# Mutating a nanobody against biotin carboxyl carrier protein

Our target was the biotin carboxyl carrier protein of a bacterial acetyl-CoA carboxylase.

Target sequence: MAKKKVKAKMSGVFYRRPAPEEPAYCEVGDVVKKKQVLALLETMKVFQKVKSTADGKIVEILAENEQPLKDGDVMFIIETE

Starting nanobody, numbered sequentially along the chain: QVQLVETGGGLVQTGGSLRLSCKASGRRFSFYTMGWFRQAPGKERDFVAKIEAFEGTTTYADSVKGRFTISRDNASNMVYLLMNNLKPEDTAVYYCAAVPIGFEFDENTNNYPYWGQGTQVTVSS

A model of the two together, with the target as the first chain:
Amino acid sequence: MAKKKVKAKMSGVFYRRPAPEEPAYCEVGDVVKKKQVLALLETMKVFQKVKSTADGKIVEILAENEQPLKDGDVMFIIETE
Amino acid sequence: QVQLVETGGGLVQTGGSLRLSCKASGRRFSFYTMGWFRQAPGKERDFVAKIEAFEGTTTYADSVKGRFTISRDNASNMVYLLMNNLKPEDTAVYYCAAVPIGFEFDENTNNYPYWGQGTQVTVSS
Repeated sequence: MAKKKVKAKMSGVFYRRPAPEEPAYCEVGDVVKKKQVLALLETMKVFQKVKSTADGKIVEILAENEQPLKDGDVMFIIETE
Repeated sequence: QVQLVETGGGLVQTGGSLRLSCKASGRRFSFYTMGWFRQAPGKERDFVAKIEAFEGTTTYADSVKGRFTISRDNASNMVYLLMNNLKPEDTAVYYCAAVPIGFEFDENTNNYPYWGQGTQVTVSS
């Protein structure tokens, strides 16, 4: 089984959920599909959808809700077949 | 939880215009894709228009394209539907709907988690 890192493509604020009253997009242990939205990354002007790069299982979430991230920071580790 | 309230429905003659408004309660309105749907008596609820979160892409049903315009004002938590050149077949209860960004499914009415109570639009001959 391989592991893939999902990295921030720019600096911004990491969101696990769209609003406080909504569920998180994913949790550790979730099976996810390629292009599935896993989080949002807020830049100064726009929100970017953070999408899975592969089908697989979330094994780590390396950023906390509302955490500032830098370009290249790892947000998720996904275990693939 | 998001609550949605539609206003602006009424009786209008064929060829007329009407603007519907939908006020959303809740936090982070800009994070929601907003849609308008309509239901004629005895019919299923049909998609009319949507506007994606963050003033994103607009999408229209073919039957209303070129006549209806969806827009939003994130500062006031409002979404609008401007309806021009109205026809008797546009007569329906119009519903506002919302889905958080990232949980968007298809244009199927069963996929939106939040709905208003509706406002009646009647287009007379």

All structures and binding effects here were computed, and none has been tested by experiment.

## p.Pro100Tyr and p.Tyr114Leu

The binder with p.Pro100Tyr and p.Tyr114Leu was expected to bind far less avidly than the reference, our best design so far and at this point the starting one. In the binder's CDR3, Pro100 had rested against target Pro18 and Glu22, while Tyr114 hydrogen-bonded to that glutamate. The mutant could not be placed reliably on the target. Tyrosine may have crowded proline's space, and leucine could not supply the hydrogen bond, but we could not separate the two effects.

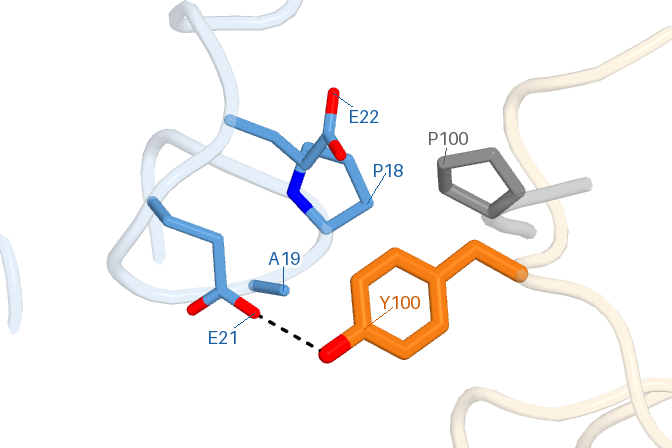
Here is p.Pro100Tyr near target Pro18 and Glu22, with the old side chain gray, the new one orange and target residues blue. Dashes in these pictures mark polar contacts in a single prediction; the text goes by what most predictions agree on, which may be fewer bonds.

## p.Gly102Asn

Applied to this binder, p.Gly102Asn was predicted to be highly detrimental to binding. Gly102, in CDR3, had only grazed target Tyr25 and Val37, yet asparagine left no dependable model of the complex. Glycine takes up little room and allows unusual backbone angles, and the loop may have needed either property. Notice that a residue can matter while making hardly any contact.

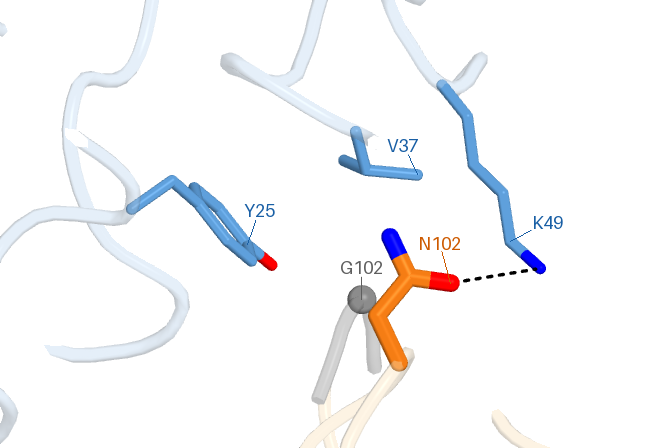
The p.Gly102Asn mutation is shown with target Tyr25, Val37 and Lys49.

## p.Phe54Gln and p.Ile101Val

When we examined p.Phe54Gln with p.Ile101Val, the result was a predicted gain in binding over the reference. In CDR2, Phe54 had simply leaned on target Phe47. Glutamine kept that contact, reached Val46 and hydrogen-bonded to the backbone of Lys45 and Phe47, a natural use for an amide beside a strand.

In CDR3, the shorter Val101 kept the backbone hydrogen bond to target Tyr25 but traded Lys49 for the hydrophobic Leu40 and Phe47. Binder Ala53 also met Phe47. Either mutation could have driven the gain, and both entered the new reference.

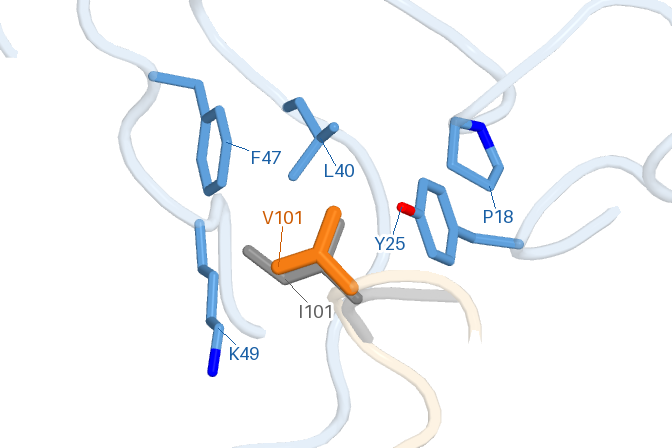
Here p.Ile101Val appears among target Tyr25, Leu40, Phe47 and Lys49.

## p.Tyr32His and p.Gly102Met

For p.Tyr32His with p.Gly102Met, modeled binding worsened sharply. Tyr32, in CDR1, had lain against target Ala19 and Glu22 and hydrogen-bonded to the latter. No trustworthy bound arrangement emerged for the mutant. Histidine may have been too short to replace tyrosine, although putting a side chain at 102 could have been enough by itself.

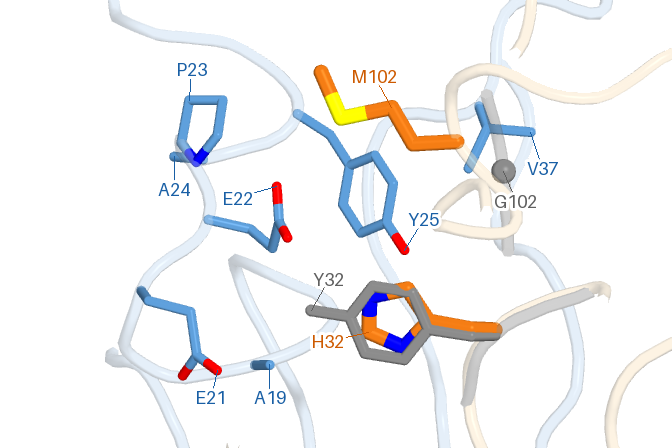
The p.Tyr32His and p.Gly102Met mutant is laid onto the earlier pose, near target Ala19, Glu22, Tyr25 and Val37.

## p.Arg28Phe and p.Pro100Tyr

The complex bearing p.Arg28Phe and p.Pro100Tyr was likely far looser than the reference complex. Arg28, in CDR1, had stretched along target Tyr15 and Ala19 and formed a salt bridge with Glu66, which phenylalanine could not do. Tyrosine again displaced the compact proline beside target Pro18 and Glu22. With the mutant's position unresolved, both remained suspects.

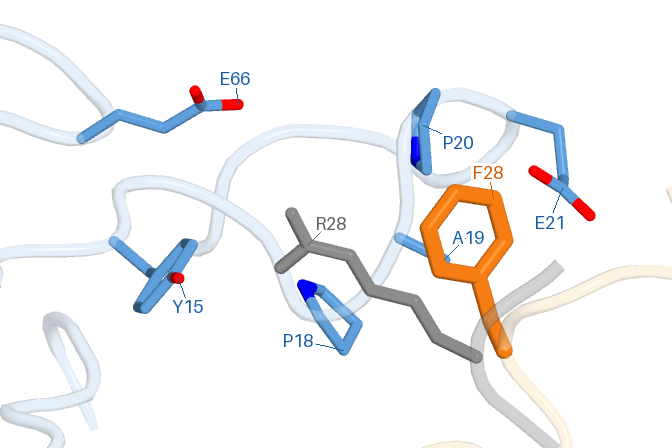
The p.Arg28Phe mutation is overlaid on the earlier pose, with target Tyr15, Ala19 and Glu66.

## p.Pro100Phe and p.Glu104Asp

The binder with p.Pro100Phe and p.Glu104Asp was expected to bind much less avidly than the reference, and it found no convincing seat on the target. Glu104, in CDR3, had formed a salt bridge with target Lys49 in the starting design but had no stable contact in this reference. Suspicion therefore fell more on losing Pro100, whose ring both fitted against target Pro18 and restrained the loop.

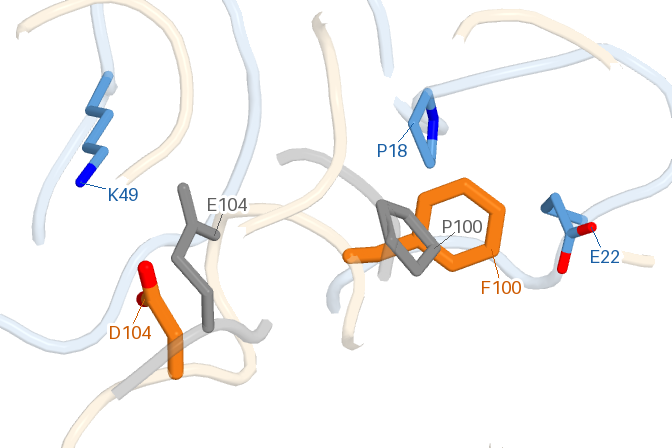
Here are p.Pro100Phe and p.Glu104Asp with target Pro18, Glu22 and Lys49.

## p.Arg28Lys and p.Tyr32His

Together, p.Arg28Lys and p.Tyr32His were predicted to be very damaging to binding. Lysine kept the positive charge that had paired with target Glu66, and histidine kept a polar ring for Glu22, yet the complex could not be modeled with confidence. Reach and geometry may have mattered at one or both positions, beyond general chemical resemblance.

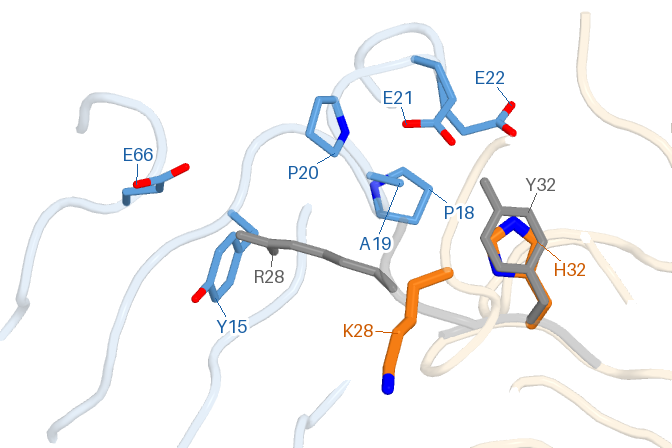
The p.Arg28Lys and p.Tyr32His mutant is laid onto the earlier pose, beside target Tyr15, Ala19, Glu22 and Glu66.

## p.Tyr32Lys and p.Gly102Ser

For p.Tyr32Lys with p.Gly102Ser, the result was a large predicted loss of binding relative to the reference. In principle lysine could have paired with target Glu22, but it lacked the flat ring that had covered Ala19. Serine, though small, added bulk and backbone restraint near target Tyr25. Either might explain why no reliable complex appeared.

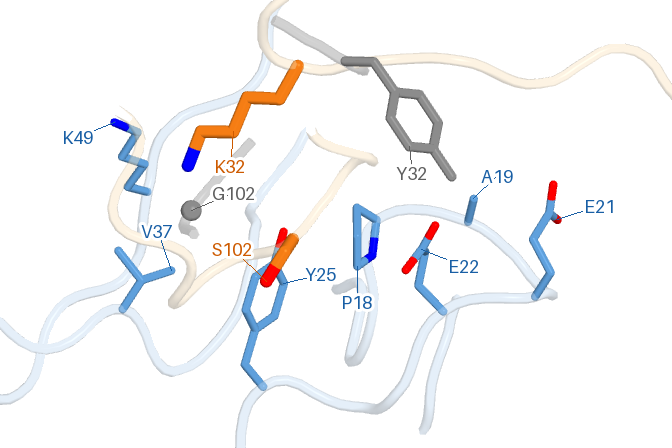
The p.Tyr32Lys and p.Gly102Ser mutant is overlaid on the earlier pose, near target Ala19, Glu22, Tyr25 and Val37.

## p.Tyr32Ile and p.Phe103Leu

With p.Tyr32Ile and p.Phe103Leu, computed binding deteriorated greatly. Both mutations exchanged an aromatic ring for a branched aliphatic group. Isoleucine could not hydrogen-bond to target Glu22, and leucine offered less surface where CDR3's Phe103 had touched target Pro18 and Tyr25. The mutant's placement was too uncertain to show which mattered.

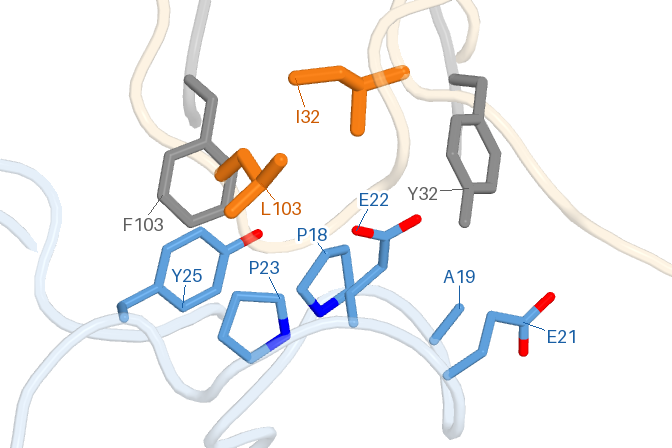
Here p.Tyr32Ile and p.Phe103Leu are laid onto the earlier pose, with target Pro18, Ala19, Glu22 and Tyr25.

## p.Gly102Leu and p.Glu104Ala

The complex carrying p.Gly102Leu and p.Glu104Ala was likely much looser than that of the reference, and no credible structure was obtained. Glu104 had no lasting target contact to lose. Leucine in place of the glycine that skimmed target Tyr25, Val37 and Lys49 was the likelier cause, given what asparagine alone had done there.

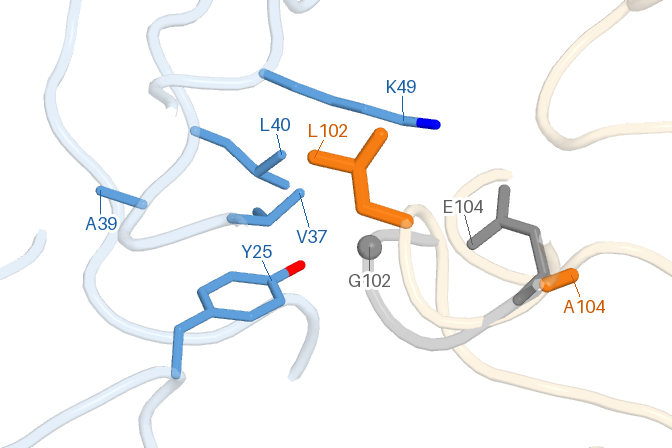
The p.Gly102Leu and p.Glu104Ala mutant is overlaid on the earlier pose, beside target Tyr25, Val37 and Lys49.

## p.Arg27His and p.Phe31His

The binder with p.Arg27His and p.Phe31His, both in CDR1, was expected to bind more avidly than the reference. His27 preserved arginine's contact with target Pro20 and its backbone hydrogen bond to Glu21, then added packing and a further hydrogen bond with Glu21.

His31 retained phenylalanine's contacts with target Pro18, Leu40 and Phe47, reached Tyr15, and hydrogen-bonded to Glu42 and the Pro18 backbone. Binder Val101 also picked up Lys49. Rings that could both pack and hydrogen-bond seemed to suit this mixed surface, though neither mutation was tested alone. This mutant became the reference.

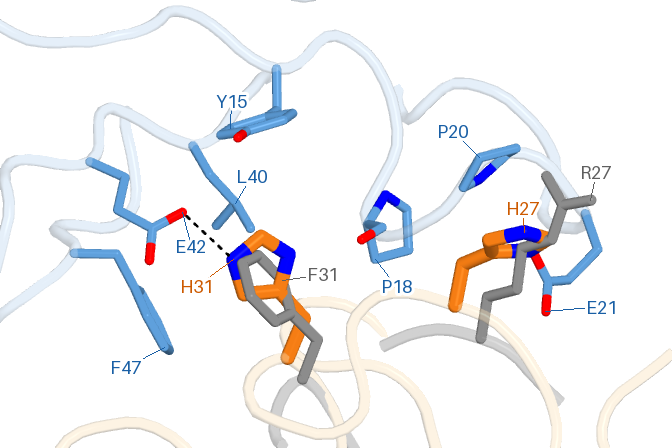
Here are p.Arg27His and p.Phe31His with target Tyr15, Pro18, Pro20, Glu21 and Glu42.

## p.Phe103Trp

In this background, p.Phe103Trp was predicted to be neutral for binding. The larger ring left target Pro18 and Tyr25 and settled against Glu22 and Pro23. It apparently exchanged one patch for a comparable one, so we kept phenylalanine.

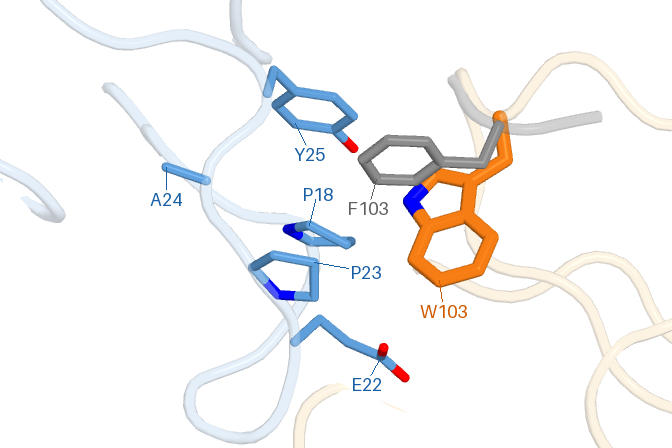
The p.Phe103Trp mutation is shown with target Pro18, Glu22, Pro23 and Tyr25.

## p.Phe103Leu

For p.Phe103Leu alone, the predicted result was parity with the reference, which stayed in place. Leucine held on to target Tyr25 but lost Pro18, and binder His27 lost its packing against Glu21. This tolerance suggested that p.Tyr32Ile had caused the trouble when paired with this mutation, although the background had since changed.

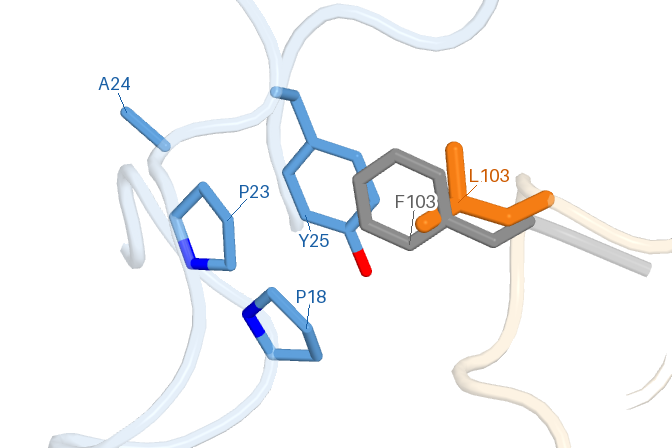
Here p.Phe103Leu appears beside target Pro18 and Tyr25.

## p.His31Tyr

With p.His31Tyr, modeled binding held about level. Tyrosine kept target Leu40, Phe47 and the hydrogen bond to Glu42, but gave up Tyr15 and Pro18. Binder Arg28 took over the hydrogen bond to the Pro18 backbone while losing its Glu66 salt bridge, and Gln54 gained contact with Val46. These exchanges may have balanced out, and histidine stayed.

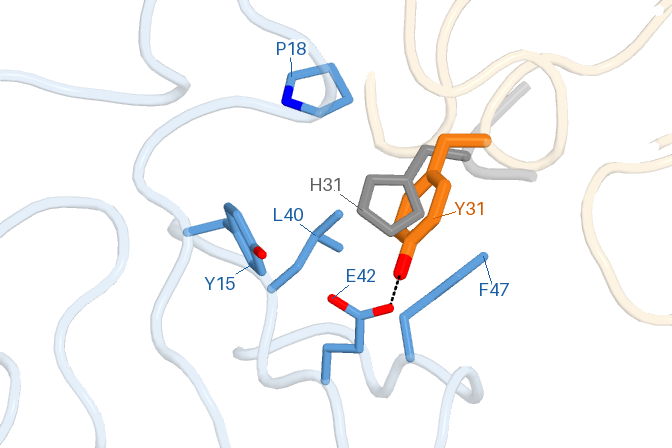
The p.His31Tyr mutation is shown among target Tyr15, Pro18, Leu40, Glu42 and Phe47.

## p.Ala53Ile and p.Phe103Asp

The complex with p.Ala53Ile and p.Phe103Asp was likely about as tight as the reference complex. In CDR2, Ile53 lost alanine's contact with target Phe47. Asp103 left Pro18 and Tyr25 to touch Gln36 and hydrogen-bond to the Val37 backbone. Binder Gly102 gained a backbone hydrogen bond to target Lys49 as Val101 lost contact with it, and Gln54 met Val46. New polar contacts may have offset lost packing. Neither mutation was retained.

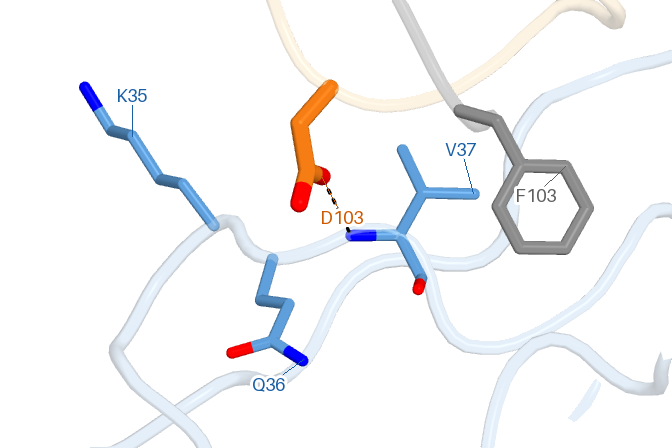
Here p.Phe103Asp is shown near target Lys35, Gln36 and Val37, with the old binder laid onto the new pose.

## p.Tyr114His

The binder with p.Tyr114His was expected to bind more avidly than the reference, and it took over that role. Histidine kept the hydrogen bond to target Glu22 while shedding tyrosine's packing against it. Elsewhere, binder Gln54 gained Val46 and Val101 lost Lys49. A compact polar ring may have suited the carboxylate, but the contacts did not clearly explain the gain.

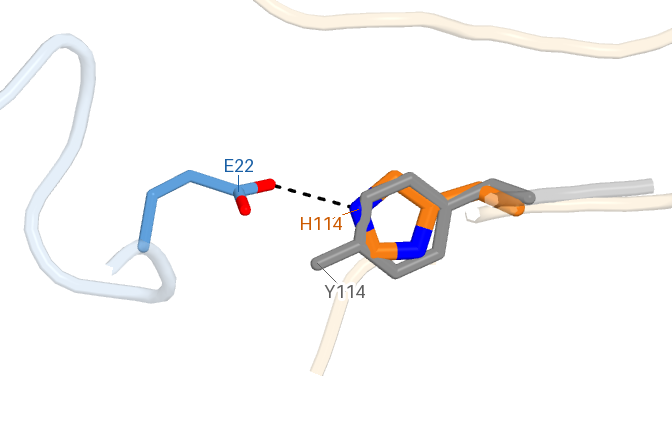
The p.Tyr114His mutation is shown next to target Glu22.

## p.Gln54Met and p.Gly102Met

Applied together, p.Gln54Met and p.Gly102Met were predicted to be severely detrimental to binding, and the mutant had no well-defined position on the target. Methionine lacked the amide with which Gln54 had hydrogen-bonded to the backbone of target Phe47. But Gly102 was replaced too, so this told us little about position 54.

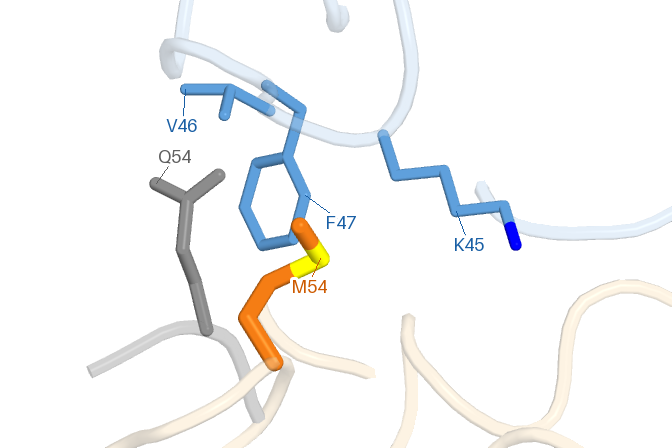
The p.Gln54Met mutation is overlaid on the earlier pose, with target Lys45, Val46 and Phe47.

## The resulting design and what the target favored

The best design carried p.Arg27His, p.Phe31His, p.Phe54Gln, p.Ile101Val and p.Tyr114His. It was predicted to bind far better than the starting nanobody, with moderate confidence in the modeled interface.

Final sequence: QVQLVETGGGLVQTGGSLRLSCKASGHRFSHYTMGWFRQAPGKERDFVAKIEAQEGTTTYADSVKGRFTISRDNASNMVYLLMNNLKPEDTAVYYCAAVPVGFEFDENTNNYPHWGQGTQVTVSS

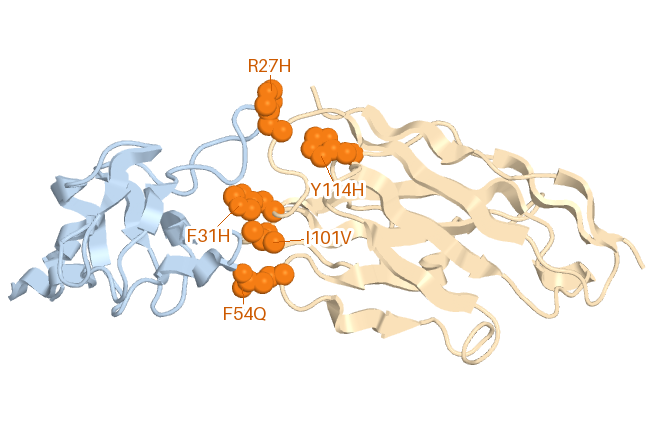
The whole final complex shows the target in pale blue, the binder in pale orange and the mutated side chains as orange spheres.

So what did this target want? The predictions favored hydrogen-bonding rings facing its glutamates: binder His27 at Glu21, His31 or Tyr31 at Glu42, and Tyr32 and His114 at Glu22. They also favored a compact hydrophobic Val101 against target Leu40 and Phe47, and a Gln54 amide toward the neighboring backbone, though those two arrived together. Position 103 was permissive, accepting aromatic, aliphatic and, alongside another mutation, acidic side chains.

Above all, the predictions favored leaving binder Gly102 alone. They also argued against aromatic replacements for Pro100, and against replacing Tyr32 or Arg28, which lay along target Tyr15 and reached Glu66. Those positions were only ever mutated in pairs, so the case for each was less direct.